Substitutions in a nanobody designed against a YgiT-type zinc finger domain protein

The target is a bacterial YgiT-type zinc finger domain protein, possibly one domain of it: MQCPVCGGVMEAGKTSLTLERSMERIIVIKNVPALVCKQCGENFIDISVSKQVEKMVISAEKSGIKLGFLEFDQAA

The starting nanobody, numbered sequentially along its chain like the target, is: QVQLVETGGGLVQPGGSLRLSCTASGFTISDLYMTWYRQAPGKQRELVAVIGPLSIYINYTDSVRGRFTISRDNTKNMVYLQMNSLKPEDTAVYYCNVEDGDSWGQGTQVTVSS

This is the structural model for those sequences.
Amino acid sequence: MQCPVCGGVMEAGKTSLTLERSMERIIVIKNVPALVCKQCGENFIDISVSKQVEKMVISAEKSGIKLGFLEFDQAA
Amino acid sequence: QVQLVETGGGLVQPGGSLRLSCTASGFTISDLYMTWYRQAPGKQRELVAVIGPLSIYINYTDSVRGRFTISRDNTKNMVYLQMNSLKPEDTAVYYCNVEDGDSWGQGTQVTVSS
């Protein structure tokens, strides 16, 4: 598969997403499944993975986490 | 009172652009999936675009992909639909709603005609 940004090779892999909700609310989600371009580093996240990411972040914020690292969990 | 109010529609020539706005009042959209639908005369209401609470999940129906852009501003409690390269087939009343919402506003008319 070719990267739509640079034409490089896309491979299945993992990426980290940094979500800045505000200056004081930053959550990083690690090990998110993605297609990752080996050439430019662009990543593309599947729709179902995107929904799970949003659920995890919203849940963490409701639990009072303002700054933190989360591990991606498809099963949750 | 819970309301969603759509604005920004109008008459535009093919190839033109419009930006629709959706203002929510009586509730907060920041944790909700928000959706644009449209309904042409004599047709069923159809999904146009969906955006998740964090603007990470974004999806479009195939006929608008690449031409329309959904976005949101949670601090203003608003959702937007930027419509570029408009075609006569895009003529419809456009509605916003929460995902799985069954209560509809008046919508905003978009007419694409030469």

All structures and binding outcomes here are computed by a model, and none is measured.

Mutant 1. I56Y, in the nanobody's CDR2 loop, leaves predicted binding about the same. The model cannot place the nanobody reliably on the target with either the branched isoleucine or the larger, aromatic tyrosine, so there are no contacts to compare. The starting design remains the baseline.

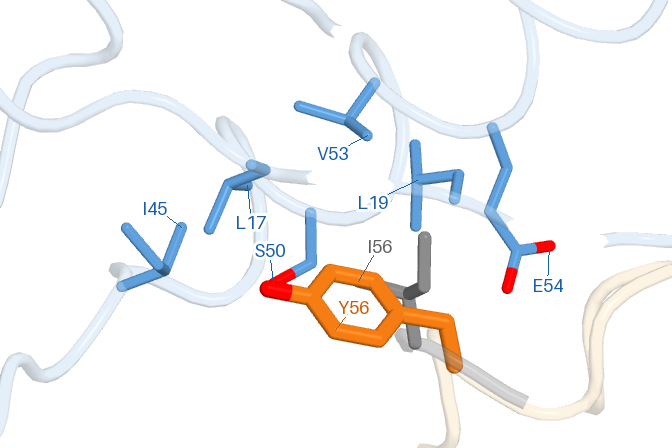
I56Y near target Leu17, Leu19, Ile45, Ser50, Val53 and Glu54, with the old side chain gray, the new one orange and target residues blue, as in all the close-ups. The close-ups each come from a single predicted structure, whose polar contacts are dashed; the text goes by what most predictions agree on, which may be fewer bonds.

Mutant 2. I56L is predicted to strengthen binding. A defined complex now appears, in which Leu56 rests against Ser50, Val53 and Glu54 of a target helix and makes a backbone hydrogen bond to Glu54. Leucine and isoleucine are equal in size and similarly hydrophobic, so shape is the likely difference: leucine branches one carbon farther from the backbone, which may suit both the loop and the surface around Val53. This mutant becomes the baseline.

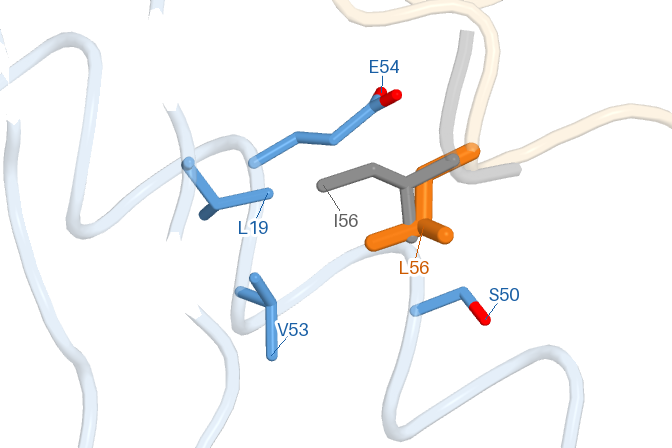
I56L beside target Leu19, Ser50, Val53 and Glu54.

Mutant 3. L56G brings a large predicted loss. Glycine has no side chain to lay against target Ser50, Val53 and Glu54, and the model no longer settles on a binding position. Backbone hydrogen bonding remains chemically possible, but probably needs the leucine's packing to hold the loop in place. Leu56 stays.

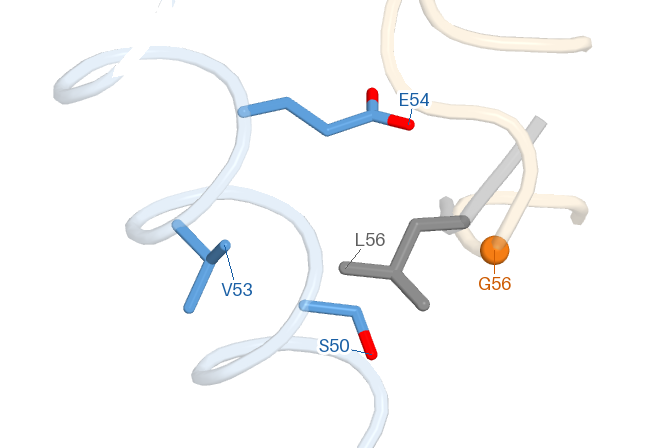
L56G, overlaid on the baseline complex, with target Ser50, Val53 and Glu54.

Mutant 4. With N59D in CDR2, the nanobody is about as likely to bind, by the model, as the baseline. Asparagine and aspartate have nearly the same shape, and both lean on target Ile47. The contact seems indifferent to the added negative charge, and the substitution is not kept.

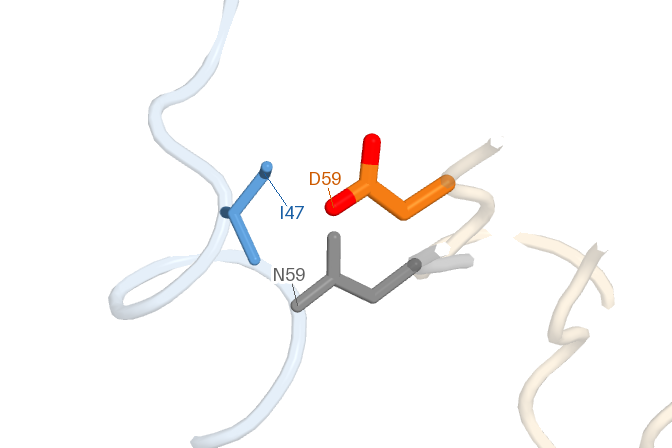
N59D next to target Ile47.

Mutant 5. L54F and I58L, made together in CDR2, give a predicted gain. Like the leucine before it, Phe54 lies between the target's strand (Leu19, Arg21) and helix (Glu54, Val57, Ile58), with a backbone hydrogen bond to Glu54. Nanobody residue 58 only grazes target Ile47 in either form. A broad aromatic ring may fill the largely hydrophobic site better, but the contact partners are unchanged and neither substitution can be credited alone. Both enter the baseline.

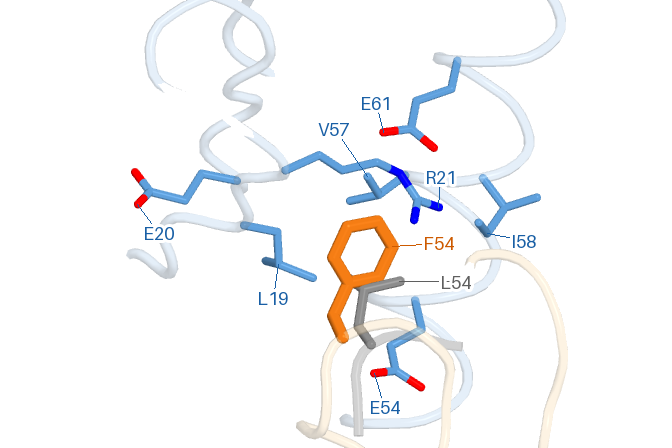
L54F among target Leu19, Glu20, Arg21, Glu54, Val57, Ile58 and Glu61.

Mutant 6. F54R is predicted to weaken binding greatly. The packing between strand and helix gives way to a complex the model cannot define. Arginine would bring a strongly hydrated positive charge among target Leu19, Val57 and Ile58, and close to the like charge of Arg21. Nearby target Glu54 apparently does not compensate, so Phe54 is retained.

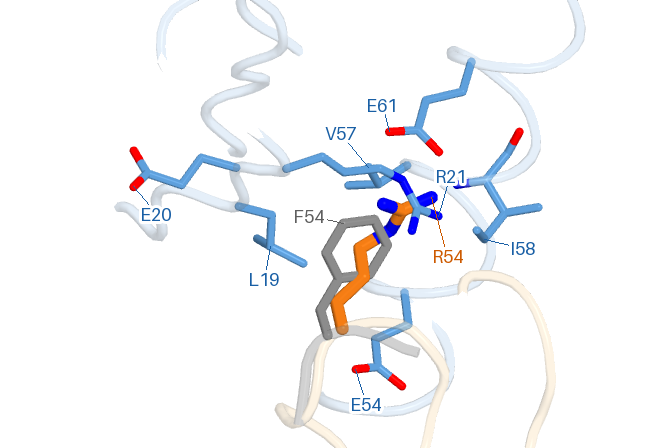
F54R, overlaid on the baseline complex, among target Leu19, Glu20, Arg21, Glu54, Val57, Ile58 and Glu61.

Mutant 7. The model finds L56K much less likely to bind. Where leucine packs against target Ser50, Val53 and Glu54, lysine yields no dependable arrangement. Its long chain is partly hydrophobic, but it lacks leucine's forked tip and ends in a charge that is probably costly to shield from water here. The baseline stands.

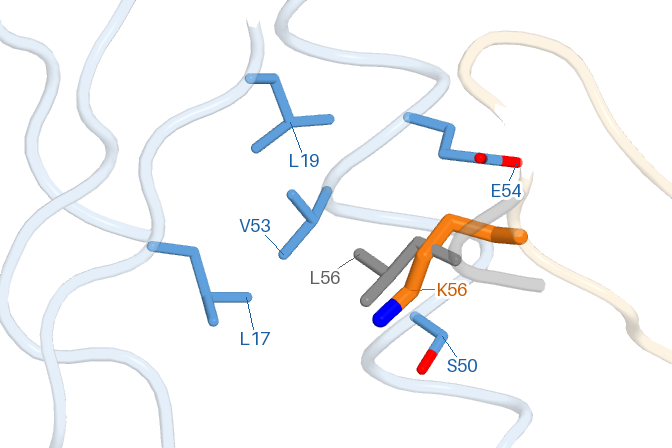
L56K, overlaid on the baseline complex, with target Leu17, Leu19, Ser50, Val53 and Glu54.

Mutant 8. Pairing P53R with L56N produces a large predicted loss. In the baseline, CDR2 residue Pro53 sits against target Glu54 and Ile58, while Leu56 covers the helix around Val53. The mutant has no reliable placement. Trading a rigid ring for a flexible, charged chain could be responsible, as could trading leucine for a polar amide of similar size. Both substitutions are dropped.

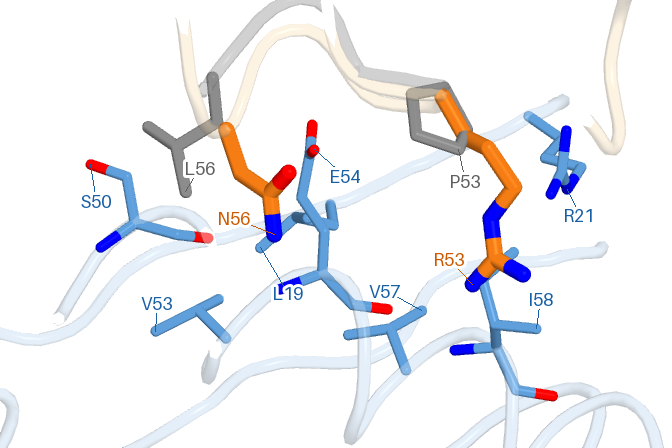
P53R and L56N, overlaid on the baseline complex, with target Leu19, Arg21, Ser50, Val53, Glu54, Val57 and Ile58.

Mutant 9. L56Y is predicted to weaken binding sharply. Leucine's contacts with target Ser50, Val53 and Glu54 disappear along with any well-defined complex, perhaps because the flat ring is too long for the space. Tyrosine looks neutral in mutant 1 only against a baseline that is itself poorly placed. Leucine is kept.

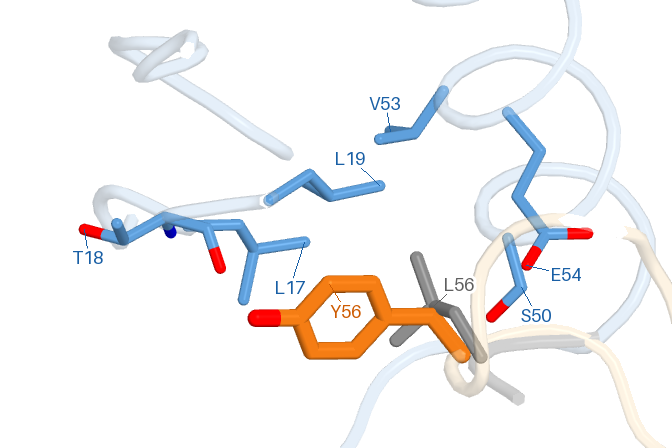
L56Y, overlaid on the baseline complex, with target Leu17, Thr18, Leu19, Ser50, Val53 and Glu54.

Mutant 10. Y33F, in CDR1, makes the nanobody more likely to bind, by the model. Tyr33 packs against target Lys51 and hydrogen-bonds to Glu54; Phe33 gives up that bond but lies against both Lys51 and Lys55, whose long hydrocarbon stems can suit an aromatic ring. Elsewhere, nanobody Tyr57 gains packing on target Glu54, and nanobody Ser55 loses its backbone hydrogen bond to it. Removing the hydroxyl seems to let the loops settle into packing that outweighs the lost bonds. This is the new baseline.

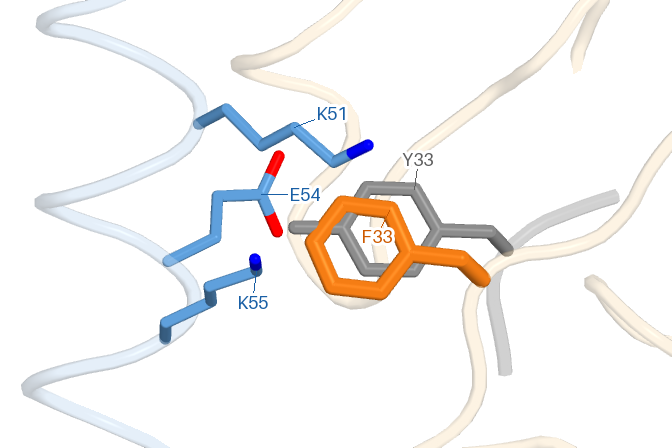
Y33F beside target Lys51, Glu54 and Lys55.

Mutant 11. A large predicted loss follows L58P. Nanobody Leu58 only brushes target Ile47, and proline makes no lasting contact, but the larger change is next door. Nanobody Tyr57 loses its packing on target Ile47 and Lys51 and its backbone hydrogen bond to Glu54, and picks up Ile45. Proline restricts the backbone and lacks an amide hydrogen, so it plausibly distorts the segment that presents Tyr57. Leu58 remains.

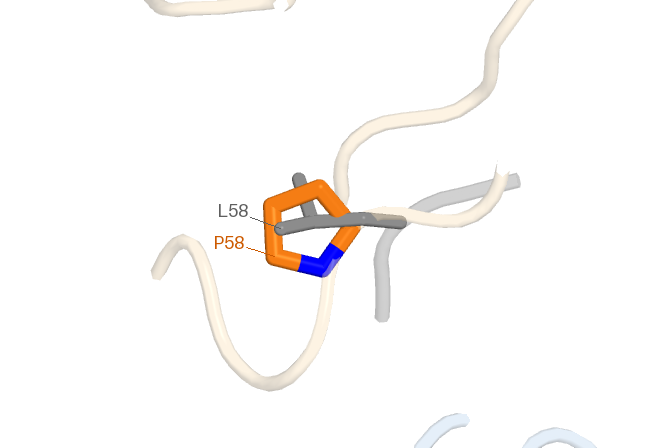
L58P, with no target residue close enough to be drawn.

Mutant 12. G52L, in CDR2, leaves the nanobody far less likely to bind, by the model. Gly52 makes only a glancing contact with target Glu54, yet with leucine there the model finds no convincing complex. The added side chain may crowd the helix, or the loop may need a backbone conformation that glycine adopts most easily. The baseline is unchanged.

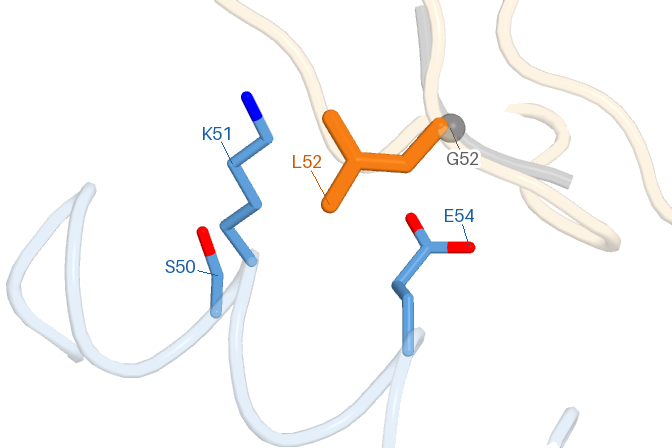
G52L, overlaid on the baseline complex, near target Ser50, Lys51 and Glu54.

Mutant 13. Together, L56N and N59R are predicted to weaken binding severely. In this baseline Leu56 reaches target Leu17 as well as Ser50, Val53 and Glu54, and Asn59 rests on Ile47; the mutant cannot be placed with confidence. A polar amide at position 56 is the likelier cause, given how sensitive that site is, although Arg59 may contribute. Neither is carried forward.

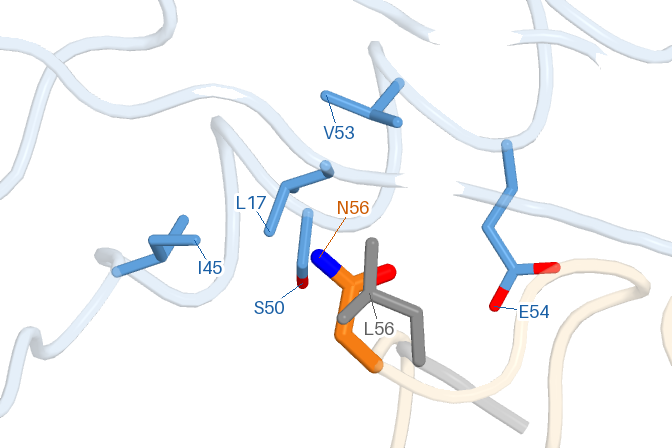
L56N, overlaid on the baseline complex, with target Leu17, Ile45, Ser50, Val53 and Glu54.

Mutant 14. F54L combined with S55G gives a predicted loss. Leu54 keeps the packing on target Leu19, Arg21, Glu54 and Val57 and the backbone hydrogen bond to Glu54, but no longer reaches Ile58. Gly55 forms a backbone hydrogen bond to target Glu54, which Ser55 merely skims. The result fits a preference for the larger ring at position 54, though a looser loop with glycine could also explain it. Phe54 and Ser55 stay.

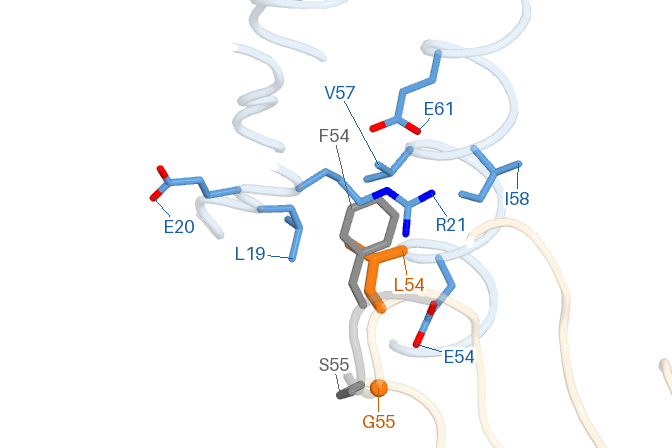
F54L and S55G with target Leu19, Glu20, Arg21, Glu54, Val57, Ile58 and Glu61.

Mutant 15. P53G is predicted to weaken binding substantially. Proline's packing on target Glu54 and Ile58 is replaced by a backbone hydrogen bond to Glu54, and the nanobody shifts. Its Phe33 leaves target Lys55 and meets Ile47 and Ser50, its Tyr57 takes up the Ser50 contact that Leu56 loses, and its Ser30 loses a backbone hydrogen bond to target Arg21. Proline probably both supplies a nonpolar surface and stiffens the loop, keeping the other contacts aligned. It is retained.

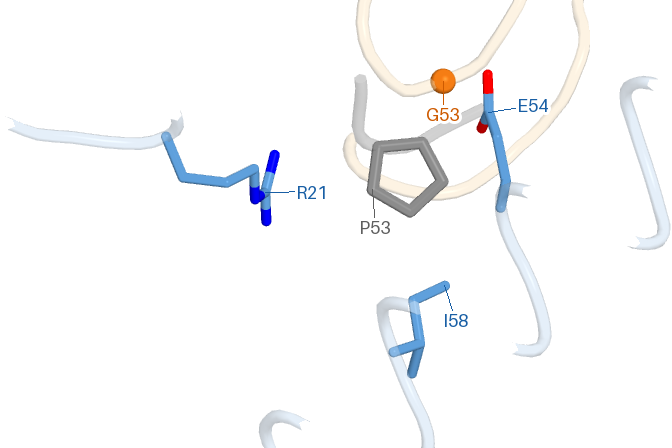
P53G near target Arg21, Glu54 and Ile58.

Mutant 16. With G52N and P53H, the predicted loss is large. Gly52's light touch on target Glu54 and Pro53's packing on Glu54 and Ile58 give way to an uncertain placement. Each position is already sensitive to a single substitution, so added bulk at 52, loss of proline at 53, or both may be the cause. The pair is discarded.

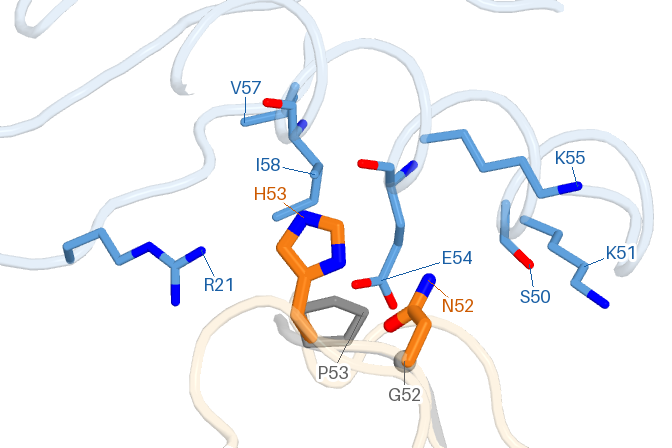
G52N and P53H, overlaid on the baseline complex, with target Arg21, Ser50, Lys51, Glu54, Lys55, Val57 and Ile58.

Mutant 17. S30R in CDR1 and N59W in CDR2 together make little difference to predicted binding. Arg30 preserves serine's backbone hydrogen bond to target Arg21 and adds packing against it, but also brings two positive charges close. Trp59 rests on target Ile47 as asparagine does. Both sites may be tolerant, or their effects may cancel. The baseline is kept.

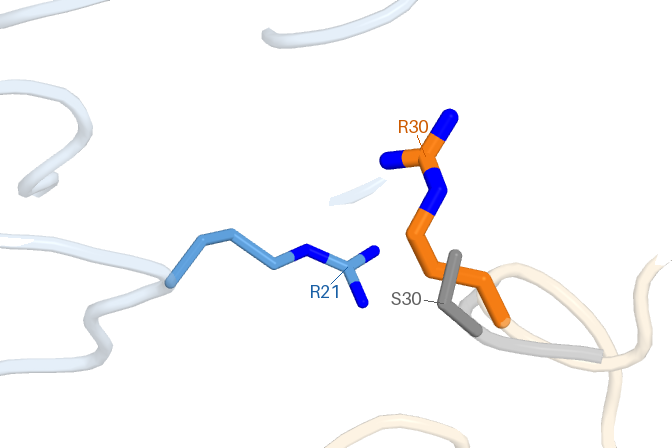
S30R beside target Arg21.

The best design overall is mutant 10, which carries Y33F, L54F, I56L and I58L. By the model it is far more likely to bind than the starting nanobody, although confidence in its interface is only moderate. Its sequence is: QVQLVETGGGLVQPGGSLRLSCTASGFTISDLFMTWYRQAPGKQRELVAVIGPFSLYLNYTDSVRGRFTISRDNTKNMVYLQMNSLKPEDTAVYYCNVEDGDSWGQGTQVTVSS

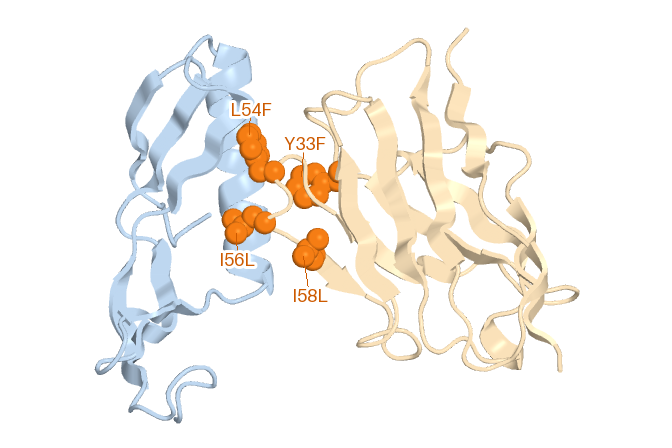
The whole final complex, with the target pale blue, the nanobody pale orange and the side chains that differ from the start as orange spheres.

The predictions favor a binder that lays shaped, nonpolar CDR2 side chains on the target's helix and neighboring strand. Nanobody position 56 is best served by leucine, against target Leu17, Ser50, Val53 and Glu54; isoleucine, glycine, lysine and tyrosine all fare worse. Position 54 favors a large hydrophobic residue, phenylalanine in the best design, among target Leu19, Arg21, Val57 and Ile58. Nanobody Tyr57, never varied here, covers target Ile47 and Lys51. All three make backbone hydrogen bonds to target Glu54, the center of the modelled site.

Around this core, the model prefers phenylalanine to tyrosine at nanobody position 33, against target Lys51 and Lys55. Nanobody Asp31 packs on target Ile58, and Glu99 of CDR3 forms a salt bridge with target Lys51, though neither is varied. Positions 30 and 59 appear more permissive, with no predicted gain from the substitutions tried.

The predictions argue against positive charge at nanobody positions 54 and 56, despite the nearby target glutamate, and against disturbing the shape of CDR2: they favor keeping Gly52 and Pro53 and avoiding proline at 58. On this surface, an extra hydrogen bond is not expected to make up for lost packing.